An exposed phenylalanine, on a strand of a bacterial putative pre-16S rRNA nuclease, is the landmark of this target site. Both helices of a 68-residue minibinder lean against its ring.

Target sequence: MSAAAAYNRPVRYLGVDPGGKKVGLAVGDDQTGFVSPLEVVASEGTAAVAELIVDTAARVGASLVVIGVPTLADGSSGPAARRSELLAAALRRLGLEVALQSEYLTTNEARRRARSAGRPVDRPVDDLAAQIILEDYLAGPAMNPQVED

Starting binder: DREERRERFLFLLDQLMDMFNDAQPYYNERRRRRGGGGDDDDDVDEAMATTEYNFLRKYEELYRKYLA

Modelled complex:
């Protein structure tokens, strides 16, 4: 018996930045915490986005979905939070496990990373935002309470 | 002990390589969907470069944690 047979398979997660006009997607796993940006796609409504997420999760082997929930500077929720909640409900009806991840200034951080990497300033960064959302979730205390180093 | 840390490192490295390798077909299909050329290929190239950077950083983190 190999050592690999003694370990549980890692759980893959799909990170989602639901945005208004665009949706960012990323994938990562809970064992390594490695996250890849996948794609930015046009948003064609909640049902279409939910189907896209189901299809993408199956394609990359993700069994859980993490959806970003934007928080305004004053801590309040806006229309974007409602969109995230409606999407989560649709996905749960389709049988997916869904977590919500509060995010603040994630797009600004994504733009900062894109600028440092030399990306053109007019390129969408929604896939990088999805990466940051998923990184934060996988590193969070609810997920990894003993992971401090 | 040292052998358990080495086994954990090798397990995690295997999982990291699986994640990296599984992203490549996804990017190849993106490129085919758009037919290639121009900005769409650049977007795929940027995502692939980010994934490579993320891989190298994570490898260094695992190495430092388990083998250094």

That ring is target Phe34, and the site extends from Tyr7 across the strands to Arg119 and Arg123. All structures and outcomes here are model predictions, untested by experiment. Each swap is in the binder, and each variant is compared with its parent, the best design so far.

## Position 29

Is the E29D variant, which shortens a first-helix glutamate with no lasting target contact, a stronger binder?

No, it is predicted to be far weaker, with no reliable bound structure. Contacts don't explain this, though aspartate's poorer fit in helices may contribute.

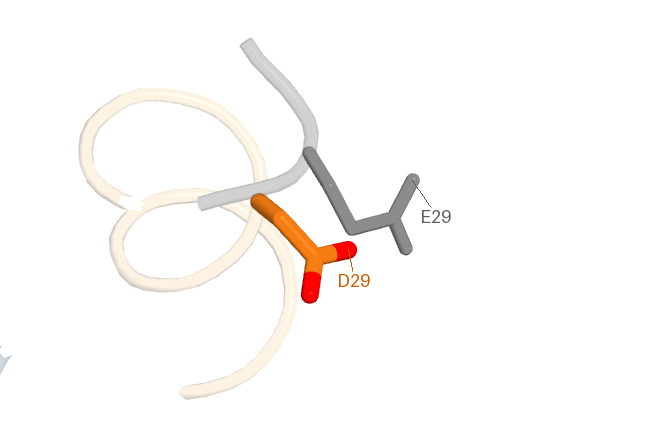
E29D, with the old side chain gray and the new one orange; target residues, blue in close-ups, are too distant to appear. Here and below, any dashes link polar atoms that lie close in one sampled model; only those that persist from model to model count as bonds in the text.

## Positions 8, 46 and 55

Binder Arg8 hydrogen-bonds to target Gln31, Glu46 pairs with Arg119 and Arg123, and Phe55 rests on Phe34. How would R8W, E46Q and F55Y affect complex formation?

It is predicted to be strongly disfavoured, and the binder's placement becomes uncertain. Neutralising Glu46 is a plausible cause, but no swap is isolated.

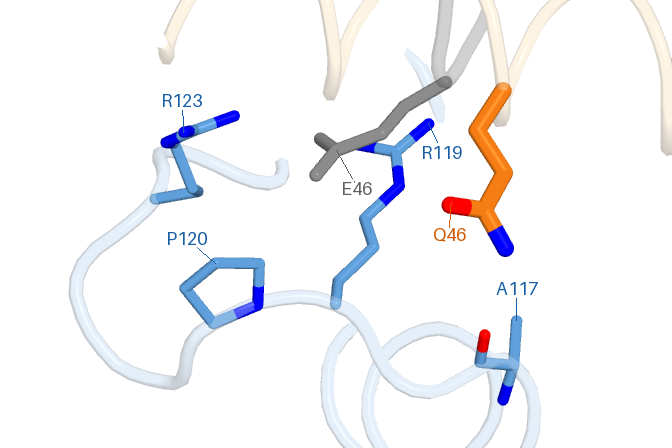
E46Q, overlaid on the parent's pose, near target Arg119, Pro120 and Arg123.

## Positions 11, 47 and 54

Binder Phe11 meets target Tyr7, Ala47 grazes Pro37, and Asn54 lies against Phe34 while hydrogen-bonding to Gln131 and the Val35 backbone. True or false: the variant with F11H, A47M and N54M binds less tightly?

True, predicted binding is far weaker, and no dependable complex emerges. Methionine cannot reproduce Asn54's hydrogen bonds, which may be part of the reason.

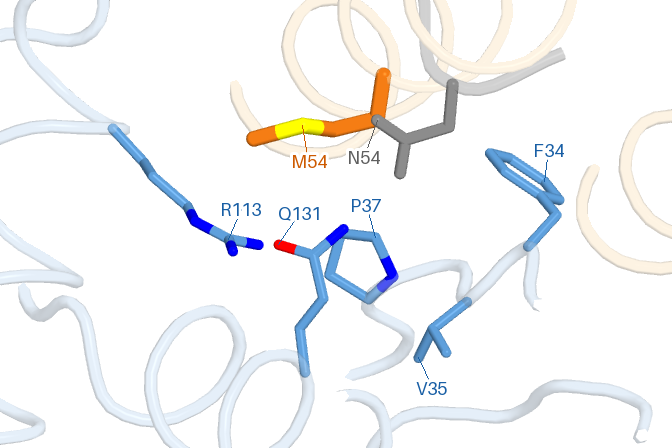
N54M beside target Phe34, Val35 and Gln131.

## Positions 25, 26 and 27

Binder Pro25 has no regular partner, while Tyr26 and Tyr27 touch target Leu38 and hydrogen-bond to Glu39 and the Pro37 backbone, respectively. Would P25D, Y26F and Y27F compromise the hold?

Unlikely; the modelled hold tightens, and this variant becomes the parent. The rings lose their hydrogen bonds but stay on Leu38, with Phe26 also against Glu39, Thr56 and Val60. Binder Thr51 gains a hydrogen bond to Ser36. Asp25 finds no partner, but removing proline may steady the helix, so credit cannot be assigned.

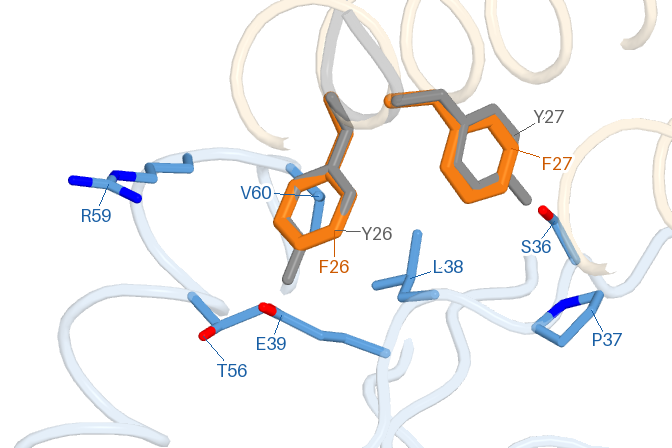
Y26F and Y27F among target Pro37, Leu38, Glu39 and Val60.

## Positions 19, 39 and 58

Binder Met19 nestles among target Arg12, Val27, Gly28, Asp29 and Phe34, loop residue Asp39 brushes Arg123, and Lys58 hydrogen-bonds to the Thr32 backbone. Would M19F, D39E and K58H cost binding?

Yes, the predicted loss is large. Phe19 keeps the same neighbours and His58 the backbone bond, while the new glutamate has no steady contact. A rigid ring may fit poorly where methionine can flex, though the contacts leave this open.

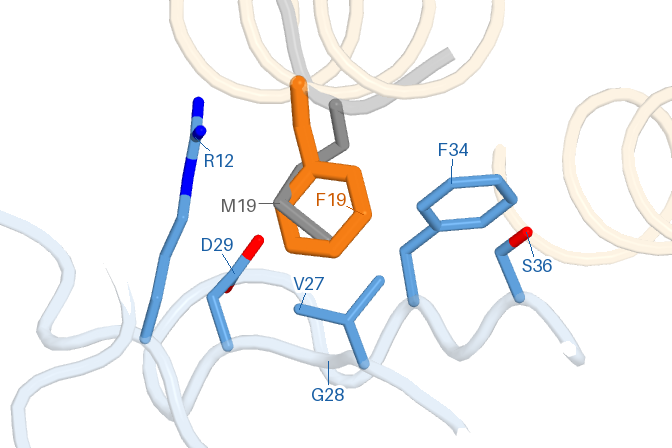
M19F against target Arg12, Val27 and Phe34.

## Position 29 again

In the current parent, binder Glu29 forms a salt bridge with target Arg59. Is the E29P variant a stronger binder?

No, it is computed to be much weaker. The bridge disappears, binder Arg30 releases target Leu38 and Glu39, and Asp42 loses its bridge to Arg123. Proline lacks a backbone amide hydrogen and probably distorts the helix.

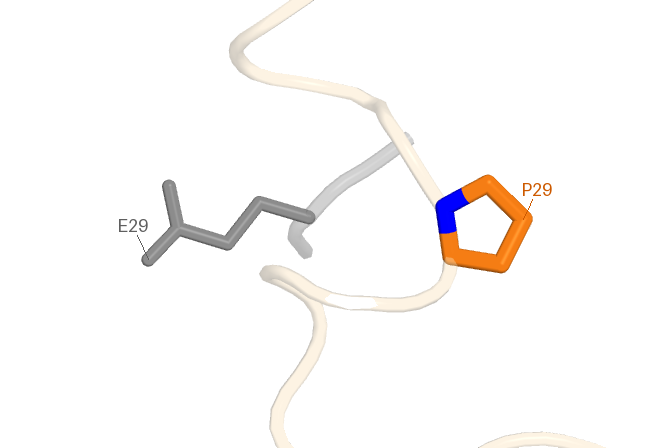
E29P, with the parent overlaid on the new pose and no target residue near enough to draw.

## Positions 19, 28 and 46

Binder Met19 sits beside target Phe34, Asn28 has no stable contact, and Glu46 bridges Arg119 and Arg123. What would M19L, N28A and E46D do to complex formation?

It is predicted to be about unchanged, so the parent stays. Leu19 keeps methionine's neighbours, binder Phe20 settles against Phe34, and Asp46 bridges only to Arg123. Leucine seems an adequate nonpolar substitute in this combination.

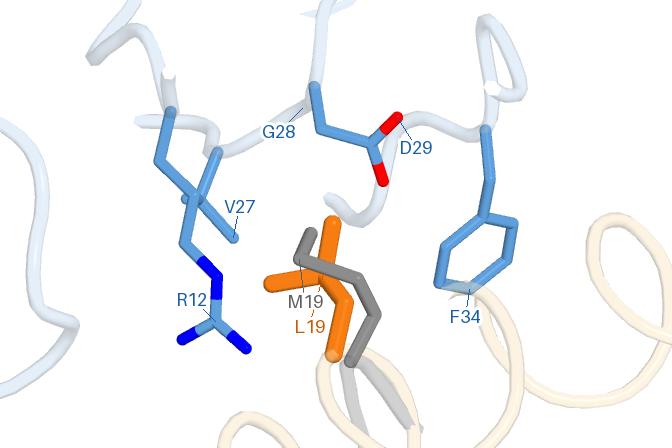
M19L among target Arg12, Val27 and Phe34.

## Position 15

Binder Gln15, on the first helix, only skims target Pro10 and Thr32. True or false: the Q15I variant binds less tightly?

False; it is predicted to bind more tightly and becomes the parent. Ile15 presses against Pro10, Gln31 and Thr32, and binder Leu12 now reaches Thr32. A compact, branched hydrocarbon probably fills the space against these loops better than a polar amide.

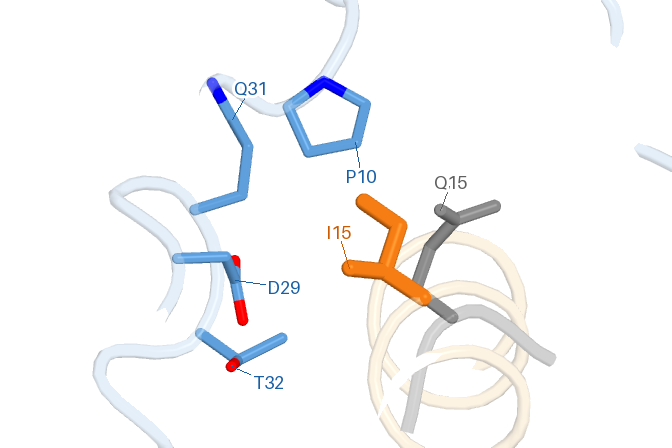
Q15I beside target Pro10, Gln31 and Thr32.

## Position 27

Binder Phe27 covers target Pro37 and Leu38. Would F27H compromise the hold?

Unlikely; the modelled hold stays about the same, and the swap is not kept. His27 remains on Leu38 and hydrogen-bonds to the Pro37 backbone. That may offset lost salt bridges from binder Arg33 to Glu39 and from Glu46 to Arg119.

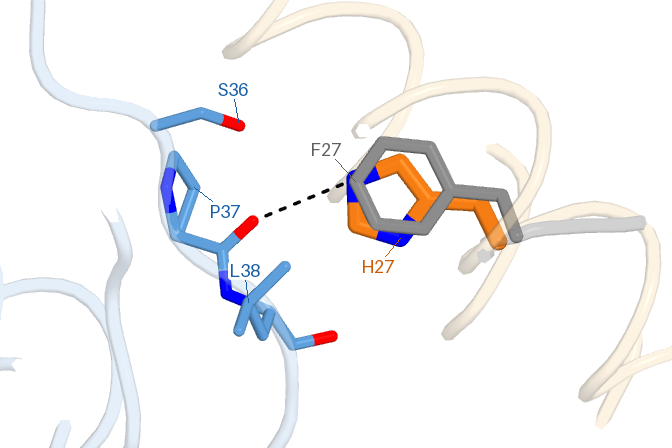
F27H next to target Ser36, Pro37 and Leu38.

## Position 46

Binder Glu46 reaches from the second helix to target Arg119 and Arg123. Would E46D alone cost binding?

No, predicted binding is retained, and the parent stands. Asp46 keeps the Arg123 bridge and trades the Arg119 bridge for a backbone hydrogen bond, suggesting that this loop accommodates a shorter acid.

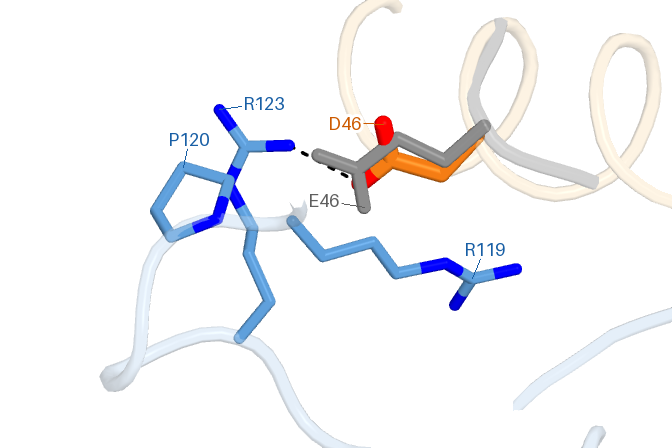
E46D near target Arg119, Pro120 and Arg123.

## Position 19

Binder Met19 lies across the target strands carrying Val27 and Phe34. Is the M19K variant a stronger binder?

No, it is predicted to be far weaker, with no credible docking. Lysine probably brings a positive charge into a sheltered spot, uncomfortably close to target Arg12.

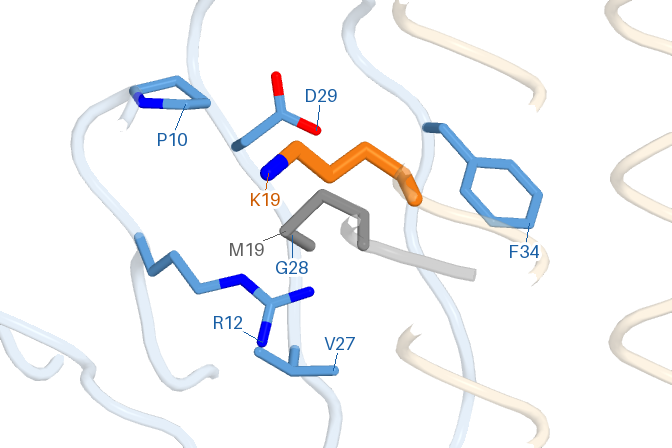
M19K among target Arg12, Val27, Asp29 and Phe34.

## Positions 19, 27 and 46

Binder Met19 touches target Phe34, Phe27 covers Pro37 and Leu38, and Glu46 holds the loop arginines. How would combining M19L, F27H and E46D affect complex formation?

It is predicted to be heavily disfavoured, leaving no trustworthy structure to inspect. Each swap has appeared in a variant that matched its parent, so small costs may add up, or Leu19 may suit the Ile15 parent less well.

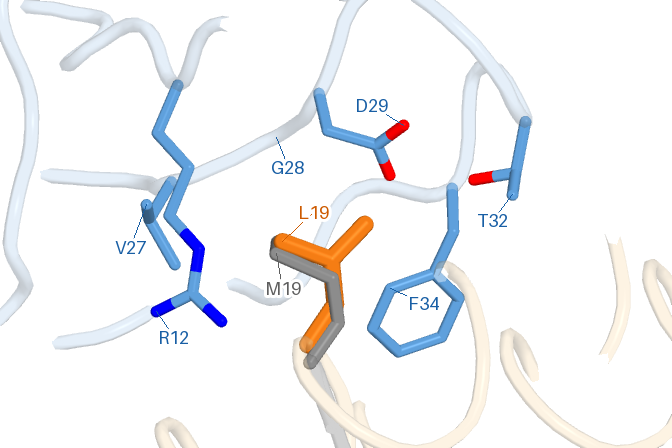
M19L, overlaid on the parent's pose, near target Arg12, Val27 and Phe34.

## Positions 19, 42 and 51

Binder Met19 adjoins target Phe34, Asp42 pairs with Arg123, and Thr51 hydrogen-bonds to Ser36. True or false: the variant with M19L, D42Y and T51M binds less tightly?

True, modelled binding weakens. Leu19 keeps the same neighbours, Tyr42 turns to Val40 and Asp127, and Met51 touches Ser36 without a hydrogen bond. Binder Arg30 and Arg33 also lose their bonds to Leu38 and Glu39. The missing polar links may outweigh the new contacts.

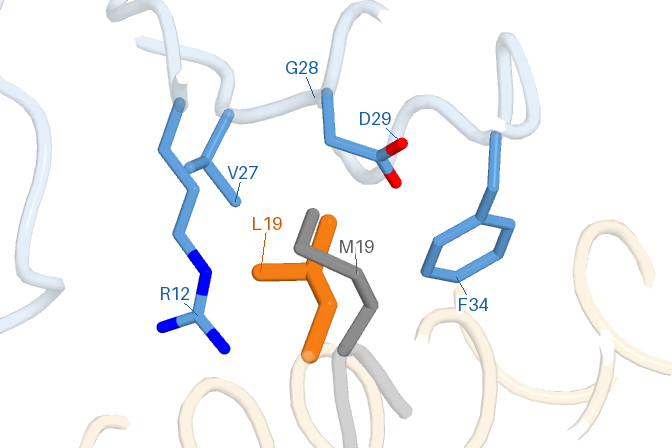
M19L against target Val27, Gly28, Asp29 and Phe34.

## Positions 19, 20 and 58

Binder Met19 and Lys58 both lean on target Phe34, which Phe20 just brushes. Would M19N, F20T and K58H compromise the hold?

Yes, severely in the prediction, and the bound arrangement is uncertain. Smaller polar residues probably strip away nonpolar cover around Phe34, though individual effects cannot be separated.

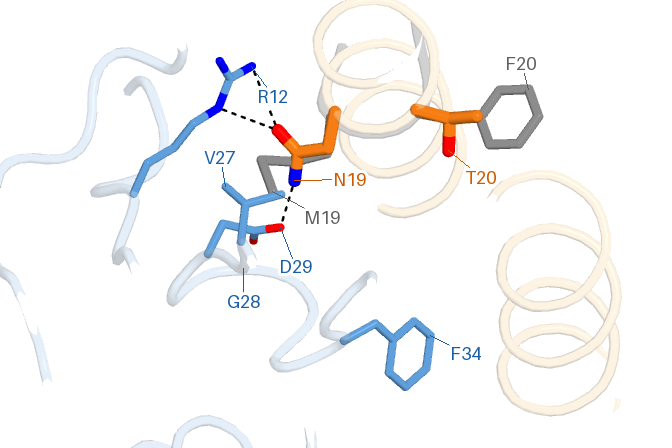
M19N and F20T near target Arg12, Val27 and Phe34.

## Positions 46, 47 and 58

Binder Glu46 bridges target Arg119 and Arg123, Ala47 grazes Pro37 and Leu38, and Lys58 bonds to the Thr32 backbone. Would E46F, A47V and K58R cost binding?

No, computed binding is roughly equal, and the parent is retained. Phe46 lies on Arg119 and Pro120, Val47 meets Pro37 and Leu38, and Arg58 keeps the backbone bond. This packing, with a new bridge from binder Asp39 to Arg123, may compensate for the missing acid.

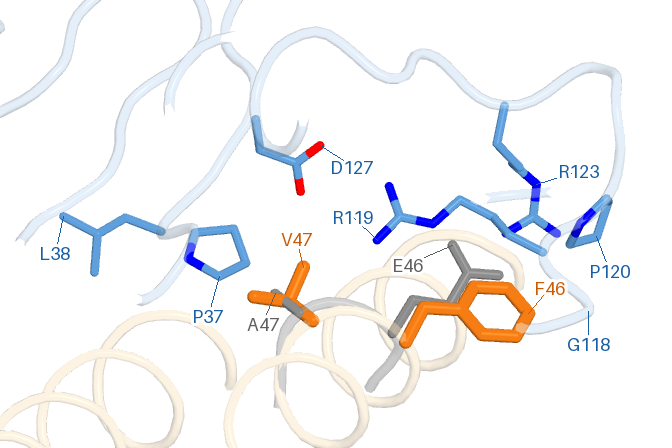
E46F and A47V beside target Pro37, Leu38, Arg119 and Pro120.

## Positions 11, 15 and 51

Binder Phe11 meets target Tyr7, Ile15 fits against Pro10, Gln31 and Thr32, and Thr51 bonds to Ser36. Do F11Y, I15F and T51D make a stronger binder?

No, predicted binding falls sharply, with no convincing placement. Crowding at position 15 or a buried charge at 51 could be responsible.

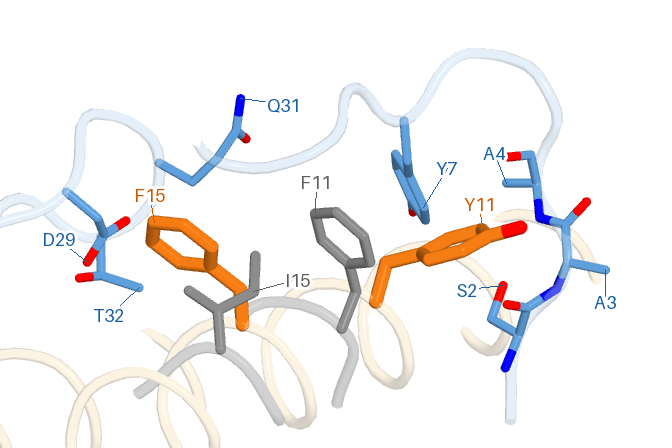
I15F and F11Y, overlaid on the parent's pose, near target Tyr7, Gln31 and Thr32.

## Position 8

Binder Arg8 touches target Tyr7 and hydrogen-bonds to Gln31. What would R8M do to complex formation?

It is predicted to be essentially unaffected, and the swap is not carried forward. Met8 makes no persistent contact, so these interactions at the rim seem dispensable.

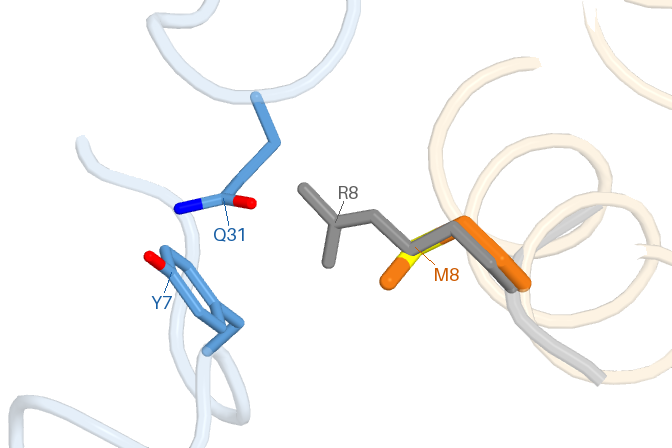
R8M near target Tyr7 and Gln31.

## Positions 7, 15 and 16

Binder Glu7 skims target Tyr7, Ile15 sits against Pro10, Gln31 and Thr32, and Leu16 rests on Phe34. True or false: the variant with E7R, I15Y and L16Y binds less tightly?

True, it is expected to bind far less tightly, and no reliable complex is found. Bulky tyrosines may overfill spaces suited to aliphatic side chains, though none of the swaps is tested alone.

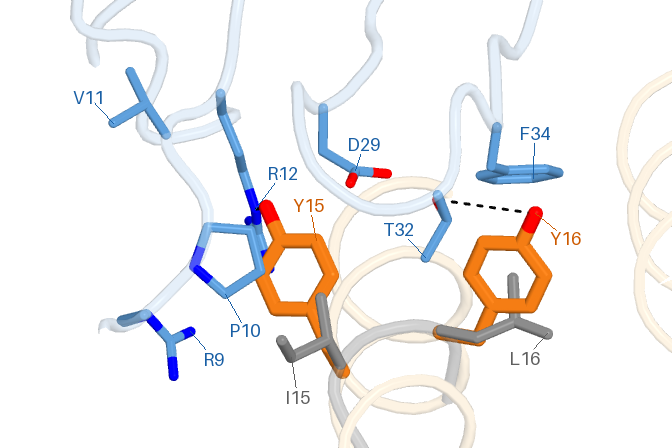
I15Y and L16Y among target Pro10, Arg12, Thr32 and Phe34.

## What the target favours

The best design carries Q15I, P25D, Y26F and Y27F. It is predicted to bind far better than the start, through a confidently modelled interface.

Final binder: DREERRERFLFLLDILMDMFNDAQDFFNERRRRRGGGGDDDDDVDEAMATTEYNFLRKYEELYRKYLA

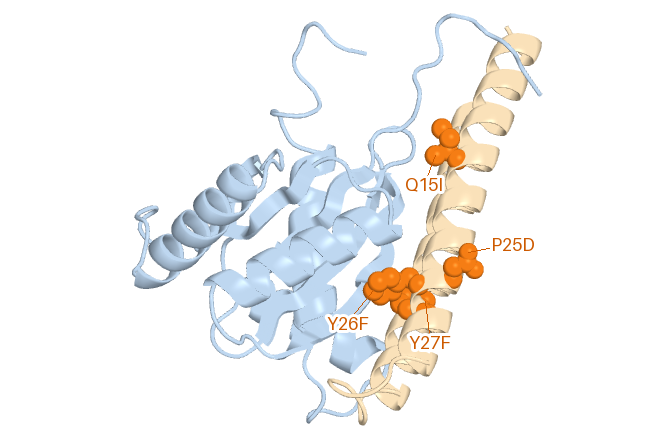
The final complex, with the target pale blue, the binder pale orange and side chains that differ from the start as orange spheres.

The predictions favour a nonpolar face on the binder's first helix: Ile15 against target Pro10 and Thr32, Leu16 and flexible Met19 around Phe34, and aromatic rings at 26 and 27 over Leu38. Around it, the best design keeps hydrogen bonds from Thr51, Asn54 and Lys58, Glu29 opposite target Arg59, and acids facing Arg12 and Arg123. Binder positions 8 and 46 appear more forgiving.

The predictions argue against lysine at 19 and proline or aspartate at 29. Less certainly, because the swaps come in groups, they discourage rings at 15, 16 or 19, small polar residues at 19 and 20, and stacking swaps that merely seem harmless elsewhere.